The target is a DUF7417 domain-containing protein, or possibly a single domain of it.

Target sequence: MTDSIEADEAPPKRHMTTLEACLICEGEKEADEATVLEAWAYLIRTGVVWSLQGFYGRTAADLIEGGTISRDGKVLV

Starting nanobody, numbered sequentially like the target: QVQLQESGGGSVQAGGSLKLSCAASGRTDRINVMGWFRQAPGQDREFVATILRDGDTYYADSVKGRFTISRDNAKNTGYLQMNSLKPEDTAVYYCAASISPPSRREEFWLYWGQGTQVTVSS

Backbone model:
Amino acid sequence: MTDSIEADEAPPKRHMTTLEACLICEGEKEADEATVLEAWAYLIRTGVVWSLQGFYGRTAADLIEGGTISRDGKVLV
Amino acid sequence: QVQLQESGGGSVQAGGSLKLSCAASGRTDRINVMGWFRQAPGQDREFVATILRDGDTYYADSVKGRFTISRDNAKNTGYLQMNSLKPEDTAVYYCAASISPPSRREEFWLYWGQGTQVTVSS
């Protein structure tokens, strides 16, 4: 297993976790636009977004349909 | 590149009405929530109302029953109908938008307009 158990001080942007992504997407952790988009992409890529409150699933669908994030969770420019 | 431009501000007597508009342009697919905040002189910016793309709305207690937020997704425009205005509604009103769920805390909104003045005289 290559995950870093003792990397508590790891840079927040390089090691997005489900908890961090949820905090950013729920508006509980301040982040710039790029990081907000990566948090949504992470939740889409992992499938977690579809098991959260309905607002999250609808938002993810809008981002995919609008071309901001691909179906496999890549931020598109 | 999301830009927001407010309009519709002005002066009105207490008990009057105004309708604010917020036109969005640029990457509007990144606008899932739209909202309004206001800032009176010497006070912090405070949440007024928010509307999600699907039409769900939330209001500050101080404006419930008097203000109605709406949006026209085809025009990428949000609106705030303000009825029964009071002198304490006097403020600069800011349109805001974001990707994430609505928040009453301004720091979680990604995109902001320049503000429009609303003055309610007694």
């Amino acid at each position: 297993m290559t995950d870093s158990i003792e990397a508590d001080e790891a840079p927040p942007k390089r090691h997005m976790t489900t908890l961090e992504a949820c905090l950013i997407c729920e508006g509980e952790k301040e982040a710039d636009e790029a990081t907000v988009l990566e948090a949504w992409a992470y939740l889409i890529r992992t499938g977690v977004v579809w098991s959260l409150q309905g607002f999250y699933g609808r938002t993810a669908a809008d981002l995919i349909e609008g071309g901001t994030i691909s179906r496999d969770g890549k931020v598109l420019v | 590149q999301v830009q927001l431009q407010e309009s519709g501000g002005g002066s009105v007597q207490a008990g009057g009405s105004l309708k604010l508009s917020c036109a969005a342009s640029g990457r509007t697919d990144r606008i899932n929530v739209m909202g309004w905040f206001r800032q009176a002189p010497g006070q912090d910016r405070e949440f007024v109302a928010t509307i999600l793309r699907d039409g769900d709305t939330y209001y500050a207690d101080s404006v419930k029953g008097r203000f109605t937020i709406s949006r026209d997704n085809a025009k990428n425009t949000g609106y705030l109908q303000m009825n029964s205005l009071k002198p304490e509604d006097t403020a600069v009103y800011y349109c805001a938008a974001s990707i994430s769920p609505p928040s009453r805390r301004e720091e979680f909104w990604l995109y902001w307009g320049q503000g429009t003045q609303v003055t309610v005289s007694s």

Every structure and effect described here is a computed prediction, and none rests on a binding measurement.

The first design carries R53S in the nanobody's CDR2 and is predicted to weaken binding. A long, positive side chain gives way to a small hydroxyl, but neither this design nor the starting nanobody is placed reliably on the target, so the loss cannot be traced to a contact. The starting sequence is the incumbent, the best design so far, on which each new one is built.

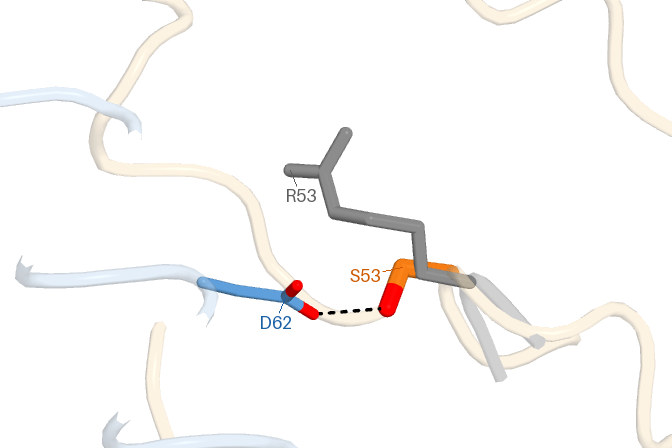
R53S is shown near target D62, with the old side chain in gray, the new one in orange and target residues in blue. Here and below, any dashes link polar atoms that lie close in one sampled model; a bond that most other predictions lack is treated as absent in the text.

With V33I in CDR1 and S100A and P101L in CDR3, predicted affinity decreases. All three add nonpolar character, yet the binding mode remains undefined and their effects cannot be separated.

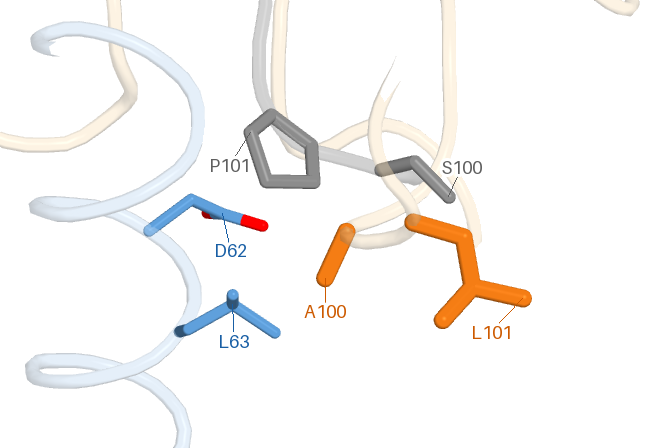
P101L and S100A appear with target D62 and L63, the old binder superposed on the new pose.

S100D alone is disfavored by the calculation. It puts a negative charge in CDR3, which may suit this acidic target poorly, although no dependable structure supports that inference.

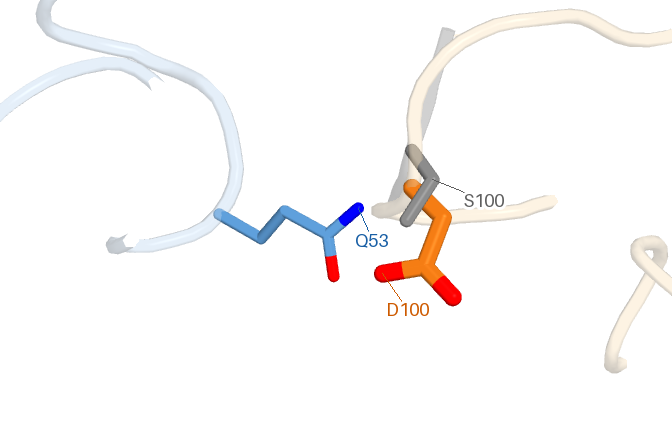
S100D is drawn with target Q53, the old binder overlaid on the new pose.

Combining N32D in CDR1 with S100A and P101L is predicted to diminish binding. The shared CDR3 pair falls short again, but it is never tested by itself, and the pose is still uncertain.

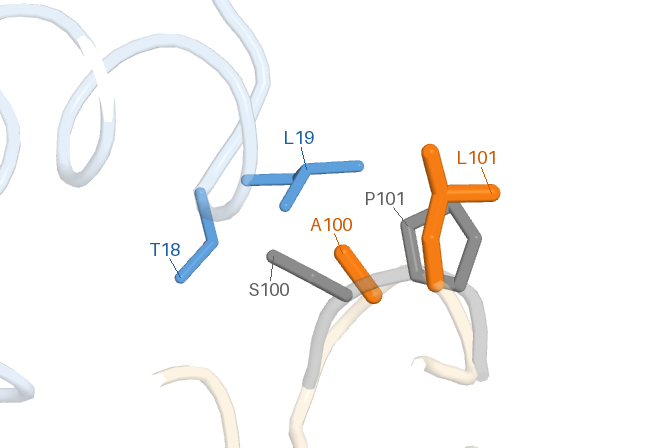
P101L and S100A are seen with target T18 and L19, the old binder fitted onto the new pose.

Predicted affinity decreases when R30N, D54A and S100D are made together, one in each CDR. Removing a positive and a negative charge does not rescue the aspartate at 100, and there are no trustworthy contacts to interpret.

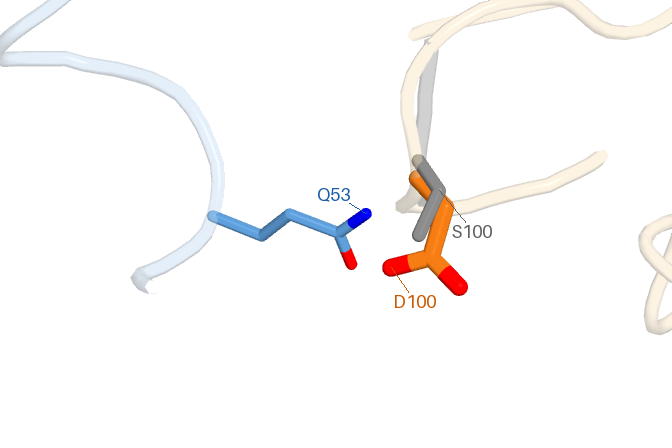
S100D appears with target Q53, the old binder superposed on the new pose.

R30E, a charge reversal in CDR1, is predicted to weaken binding. Repulsion from the acidic target is conceivable, but the complex is too poorly defined to show it.

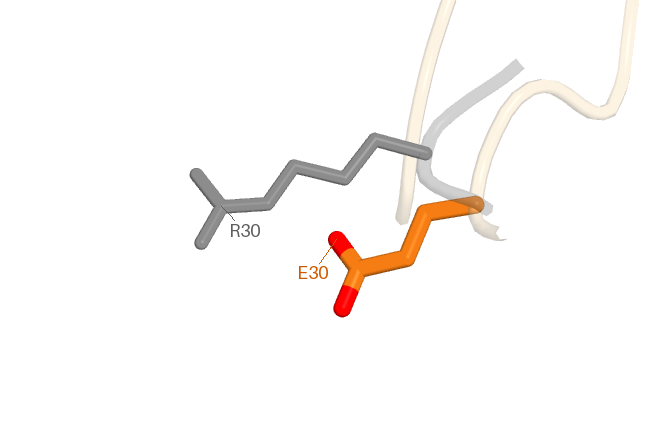
R30E is shown with the old binder overlaid on the new pose and no target residue close enough to draw.

The calculation disfavors E107D in CDR3. The side chain keeps its charge and loses a methylene, and the uncertain pose offers no explanation.

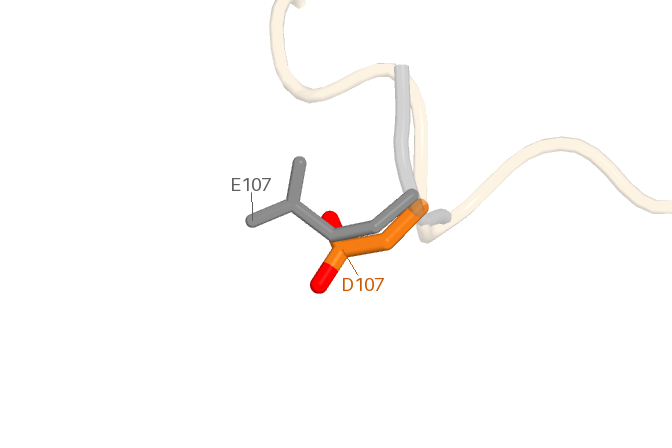
E107D is shown without nearby target residues, the old binder fitted onto the new pose.

F108Q, also in CDR3, leaves predicted affinity about unchanged. Trading an aromatic ring for a polar amide matters little in this still unsettled complex, and the incumbent stays.

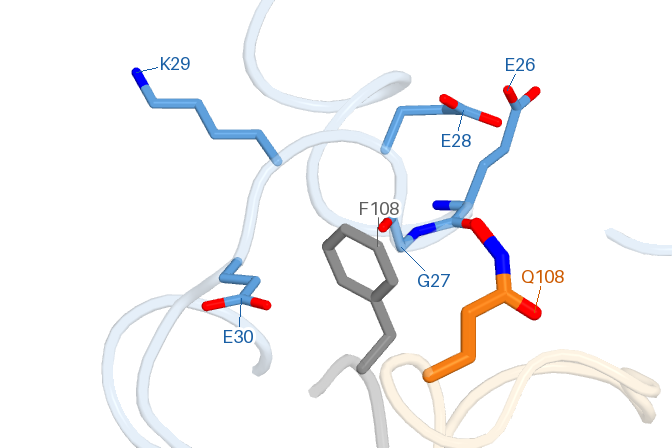
F108Q is drawn with target E26, G27, E28, K29 and E30.

I99L in CDR3 is predicted to diminish binding. The substitution merely moves a branch along a hydrophobic side chain, and no reliable contact accounts for its effect.

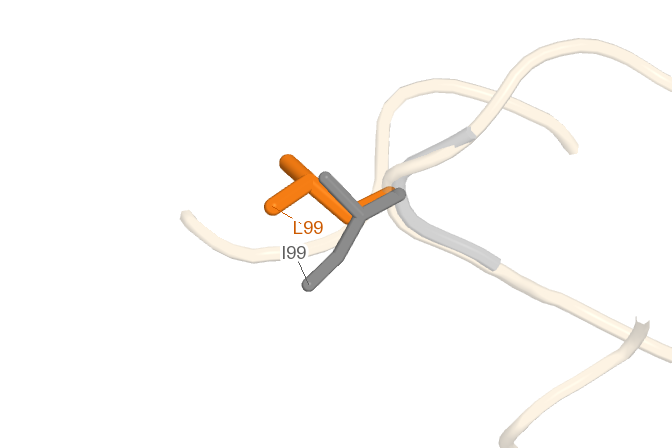
I99L is shown with the old binder superposed on the new pose and no target residue within drawing range.

With Y111H at the far end of CDR3, predicted affinity decreases. The ring becomes smaller and more polar, but its surroundings cannot be assigned. The starting sequence remains the incumbent.

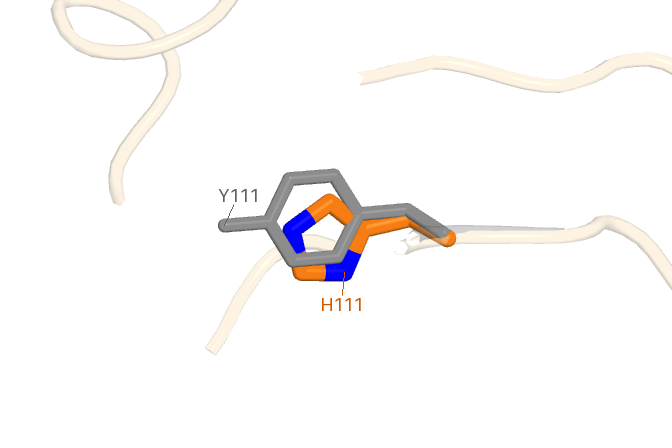
Y111H appears with no target residue nearby, the old binder overlaid on the new pose.

N32S in CDR1 is predicted to strengthen binding, and it becomes the incumbent. The nanobody now adopts a well-defined pose, in which S32 lies against target F55 and hydrogen-bonds to target T59, both helical residues. Serine plausibly fits close to this surface while still offering a polar partner, where the larger asparagine may not.

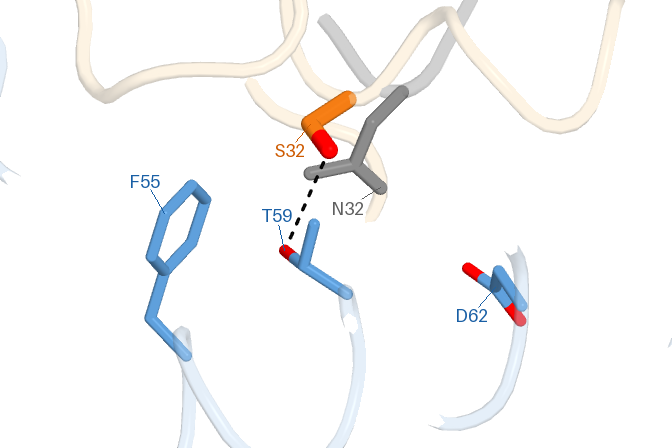
N32S is shown with target F55, T59 and D62.

R27D in CDR1 is predicted to weaken binding greatly. In the incumbent, R27 only grazes target G67, T68 and V77, yet with aspartate the reliable pose is lost. Such light contact hardly explains so large an effect, though reversing a charge near an acidic target may contribute.

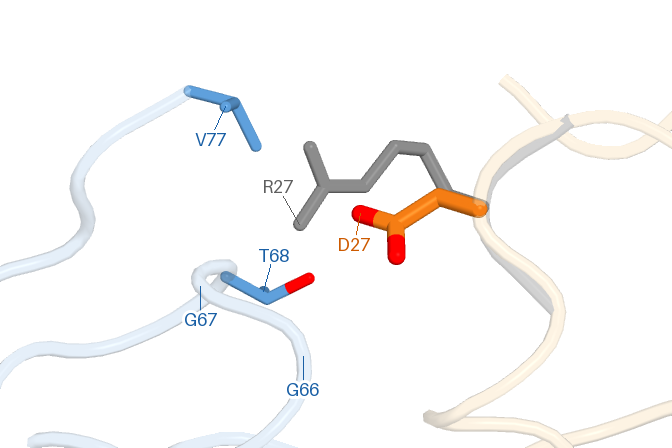
R27D appears with target G66, G67, T68 and V77, the variant superposed on the earlier pose.

The calculation strongly disfavors R30Y, S100R and Y111E together. In the incumbent, R30 forms a salt bridge with target E33 and both touches and hydrogen-bonds to target T68. Nanobody S100 hydrogen-bonds to the backbone of target I24 and C25, while nanobody Y111 rests on target E33 and hydrogen-bonds to it. The new design has no dependable pose. Crowding at 100 or a carboxylate facing target E33 could be responsible, but neither is isolated.

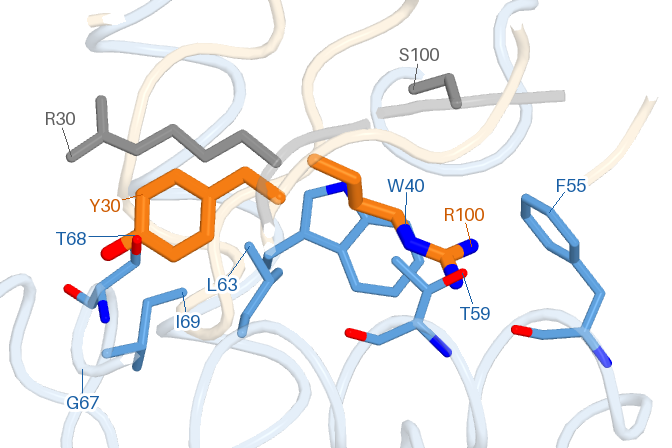
S100R and R30Y are overlaid on the earlier pose with target W40, F55, T59, L63, G67, T68 and I69.

Predicted affinity decreases sharply with D29F in CDR1. The aspartate sits against target G66 and hydrogen-bonds to target T68, where a helix runs into a loop. Phenylalanine is bulkier and cannot make that bond, which may be why the pose is no longer defined.

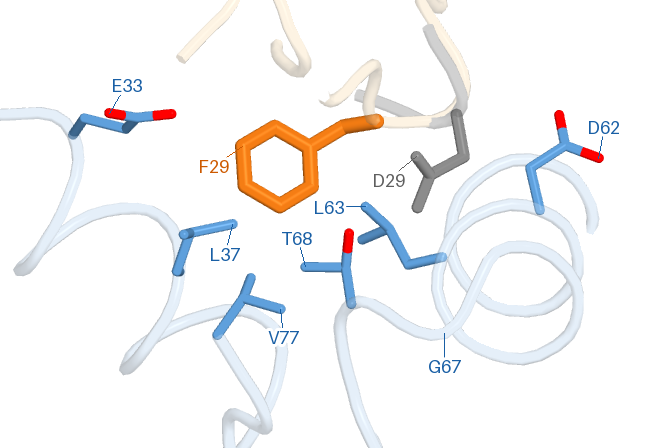
D29F is set on the earlier pose among target E33, L37, D62, L63, G67, T68 and V77.

R30K, I99W and S100N in combination are predicted to diminish binding severely. Nanobody I99 normally nestles against target V36, L37 and W40, a hydrophobic helix face that may lack room for tryptophan. Lysine keeps the charge at 30 but not arginine's hydrogen-bonding geometry, and asparagine enlarges the residue beside the target backbone. The pose becomes unreliable, and the incumbent is still the N32S design.

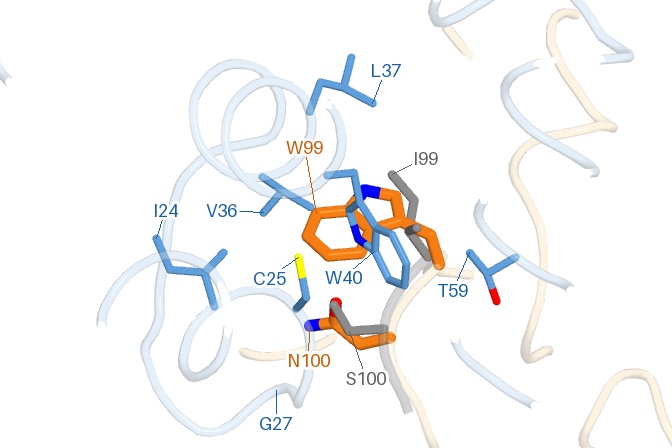
I99W and S100N are superposed on the earlier pose with target I24, C25, G27, V36, L37, W40 and T59.

F108M in CDR3 is predicted to boost binding and joins N32S in the incumbent. Phenylalanine lies along the target loop from G27 to E30, whereas methionine touches only target K29 and E30. The smaller footprint does not itself explain the gain, but a flexible, nonpolar chain may settle more easily against the aliphatic stems of these charged residues. Glutamine, also flexible but polar, brought no gain, although it was tried before N32S.

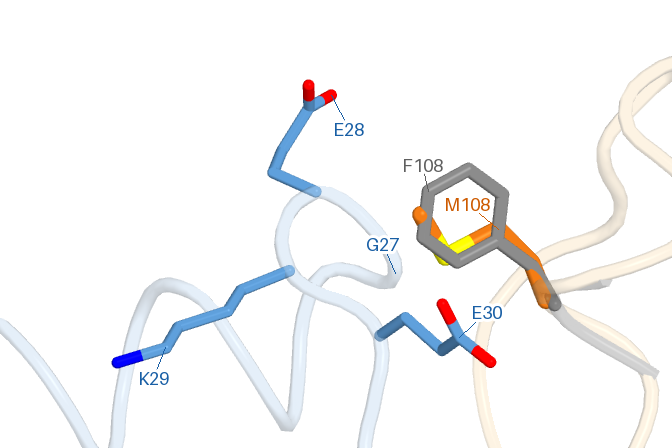
F108M is drawn with target G27, E28, K29 and E30.

With R30M, P101M and Y111F, predicted affinity increases greatly, and all three pass into the incumbent. Nanobody M30 gives up arginine's salt bridge to target E33 and its contact with target T68, lying instead against target E33 and L37. Nanobody F111 stays on target E33 without tyrosine's hydrogen bond. Nanobody M101 keeps proline's contacts with target E26 and F55, loses target Y56, and forms a main-chain hydrogen bond with target C25. Unlike proline, methionine has a backbone NH to donate.

Neighboring residues adjust as well. Nanobody R27, S32 and V33 gain packing on target V77, T59 and F55, respectively. Meanwhile nanobody I99 leaves target L37, and nanobody R27 and S100 lose their bonds to the backbone of target G67 and C25, respectively. Nonpolar packing and backbone pairing appear to outweigh the lost polar bonds, but no single substitution can be credited.

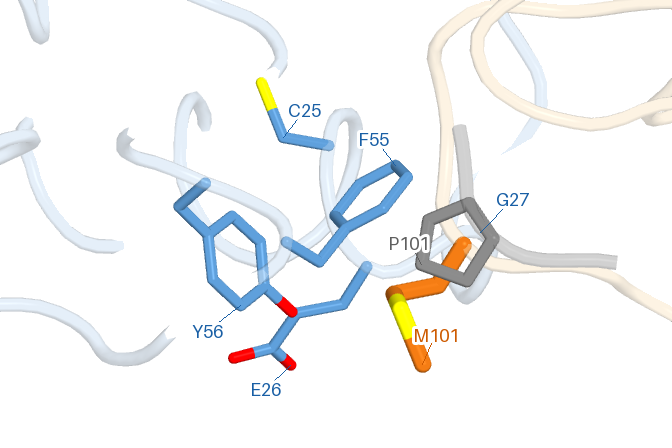
P101M is shown with target C25, E26, G27, F55 and Y56.

D29Q, R53K and L110F together are predicted to weaken binding markedly. In the incumbent, D29 contacts target L63 and G66 and hydrogen-bonds to target T68, R53 forms a salt bridge with target D62, and L110 lies against target E33 and V36. Each replacement alters the reach or shape of a side chain already in contact, and the design has no reliable pose. The cause is unresolved, though the result agrees with the earlier predicted losses at 29 and 53.

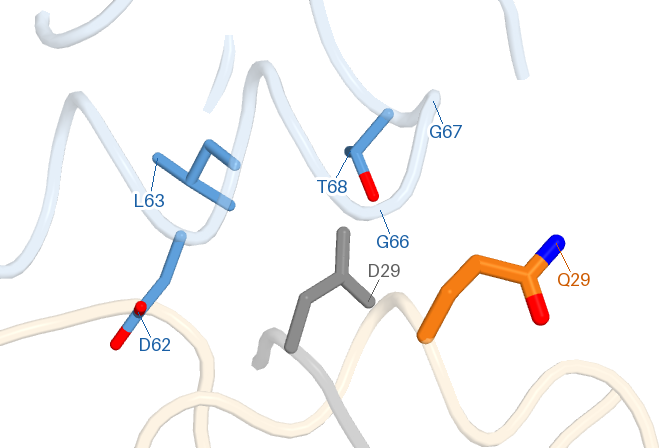
D29Q is overlaid on the earlier pose with target D62, L63, G66, G67 and T68.

The best design overall carries R30M, N32S, P101M, F108M and Y111F. It has a well-defined modelled interface, and its predicted affinity is far above that of the start.

Final sequence: QVQLQESGGGSVQAGGSLKLSCAASGRTDMISVMGWFRQAPGQDREFVATILRDGDTYYADSVKGRFTISRDNAKNTGYLQMNSLKPEDTAVYYCAASISMPSRREEMWLFWGQGTQVTVSS

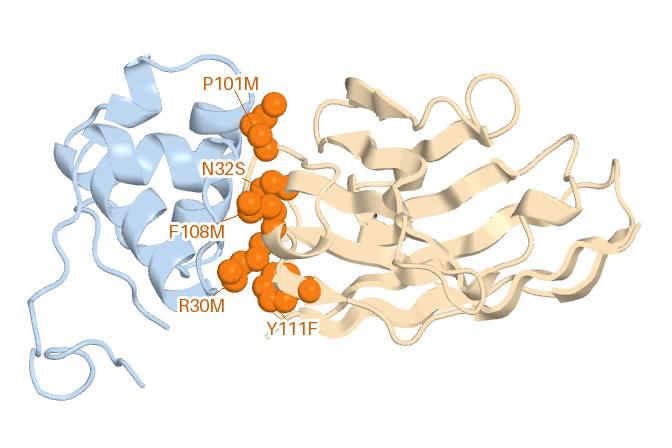
The whole final complex shows the target in pale blue and the nanobody in pale orange, with side chains that differ from the start as orange spheres.

The predictions favor a binder that covers the target's hydrophobic helical surfaces with moderately sized nonpolar side chains. Nanobody I99 meets target V36, W40 and L63, while nanobody V33, L52 and M101 gather around target F55. Even the acidic target E33 accepts nonpolar neighbors, namely nanobody M30, L110 and F111, and the target's K29 and E30 loop is best served, among the residues tried, by methionine at 108.

The favored polar contacts are specific: a small hydroxyl at 32 for target T59, aspartate at 29 for target T68, arginine at 27 for target T68 and the G66 backbone, and arginine at 53 for target D62. Serine at 100 and the main chain at 101 engage the backbone of target I24 and C25. The calculation argues against an acidic residue at 27, 30 or 100 and an aromatic ring at 29. Extra bulk at 99, 100 or 110 also looks unpromising, though that evidence comes largely from combined substitutions.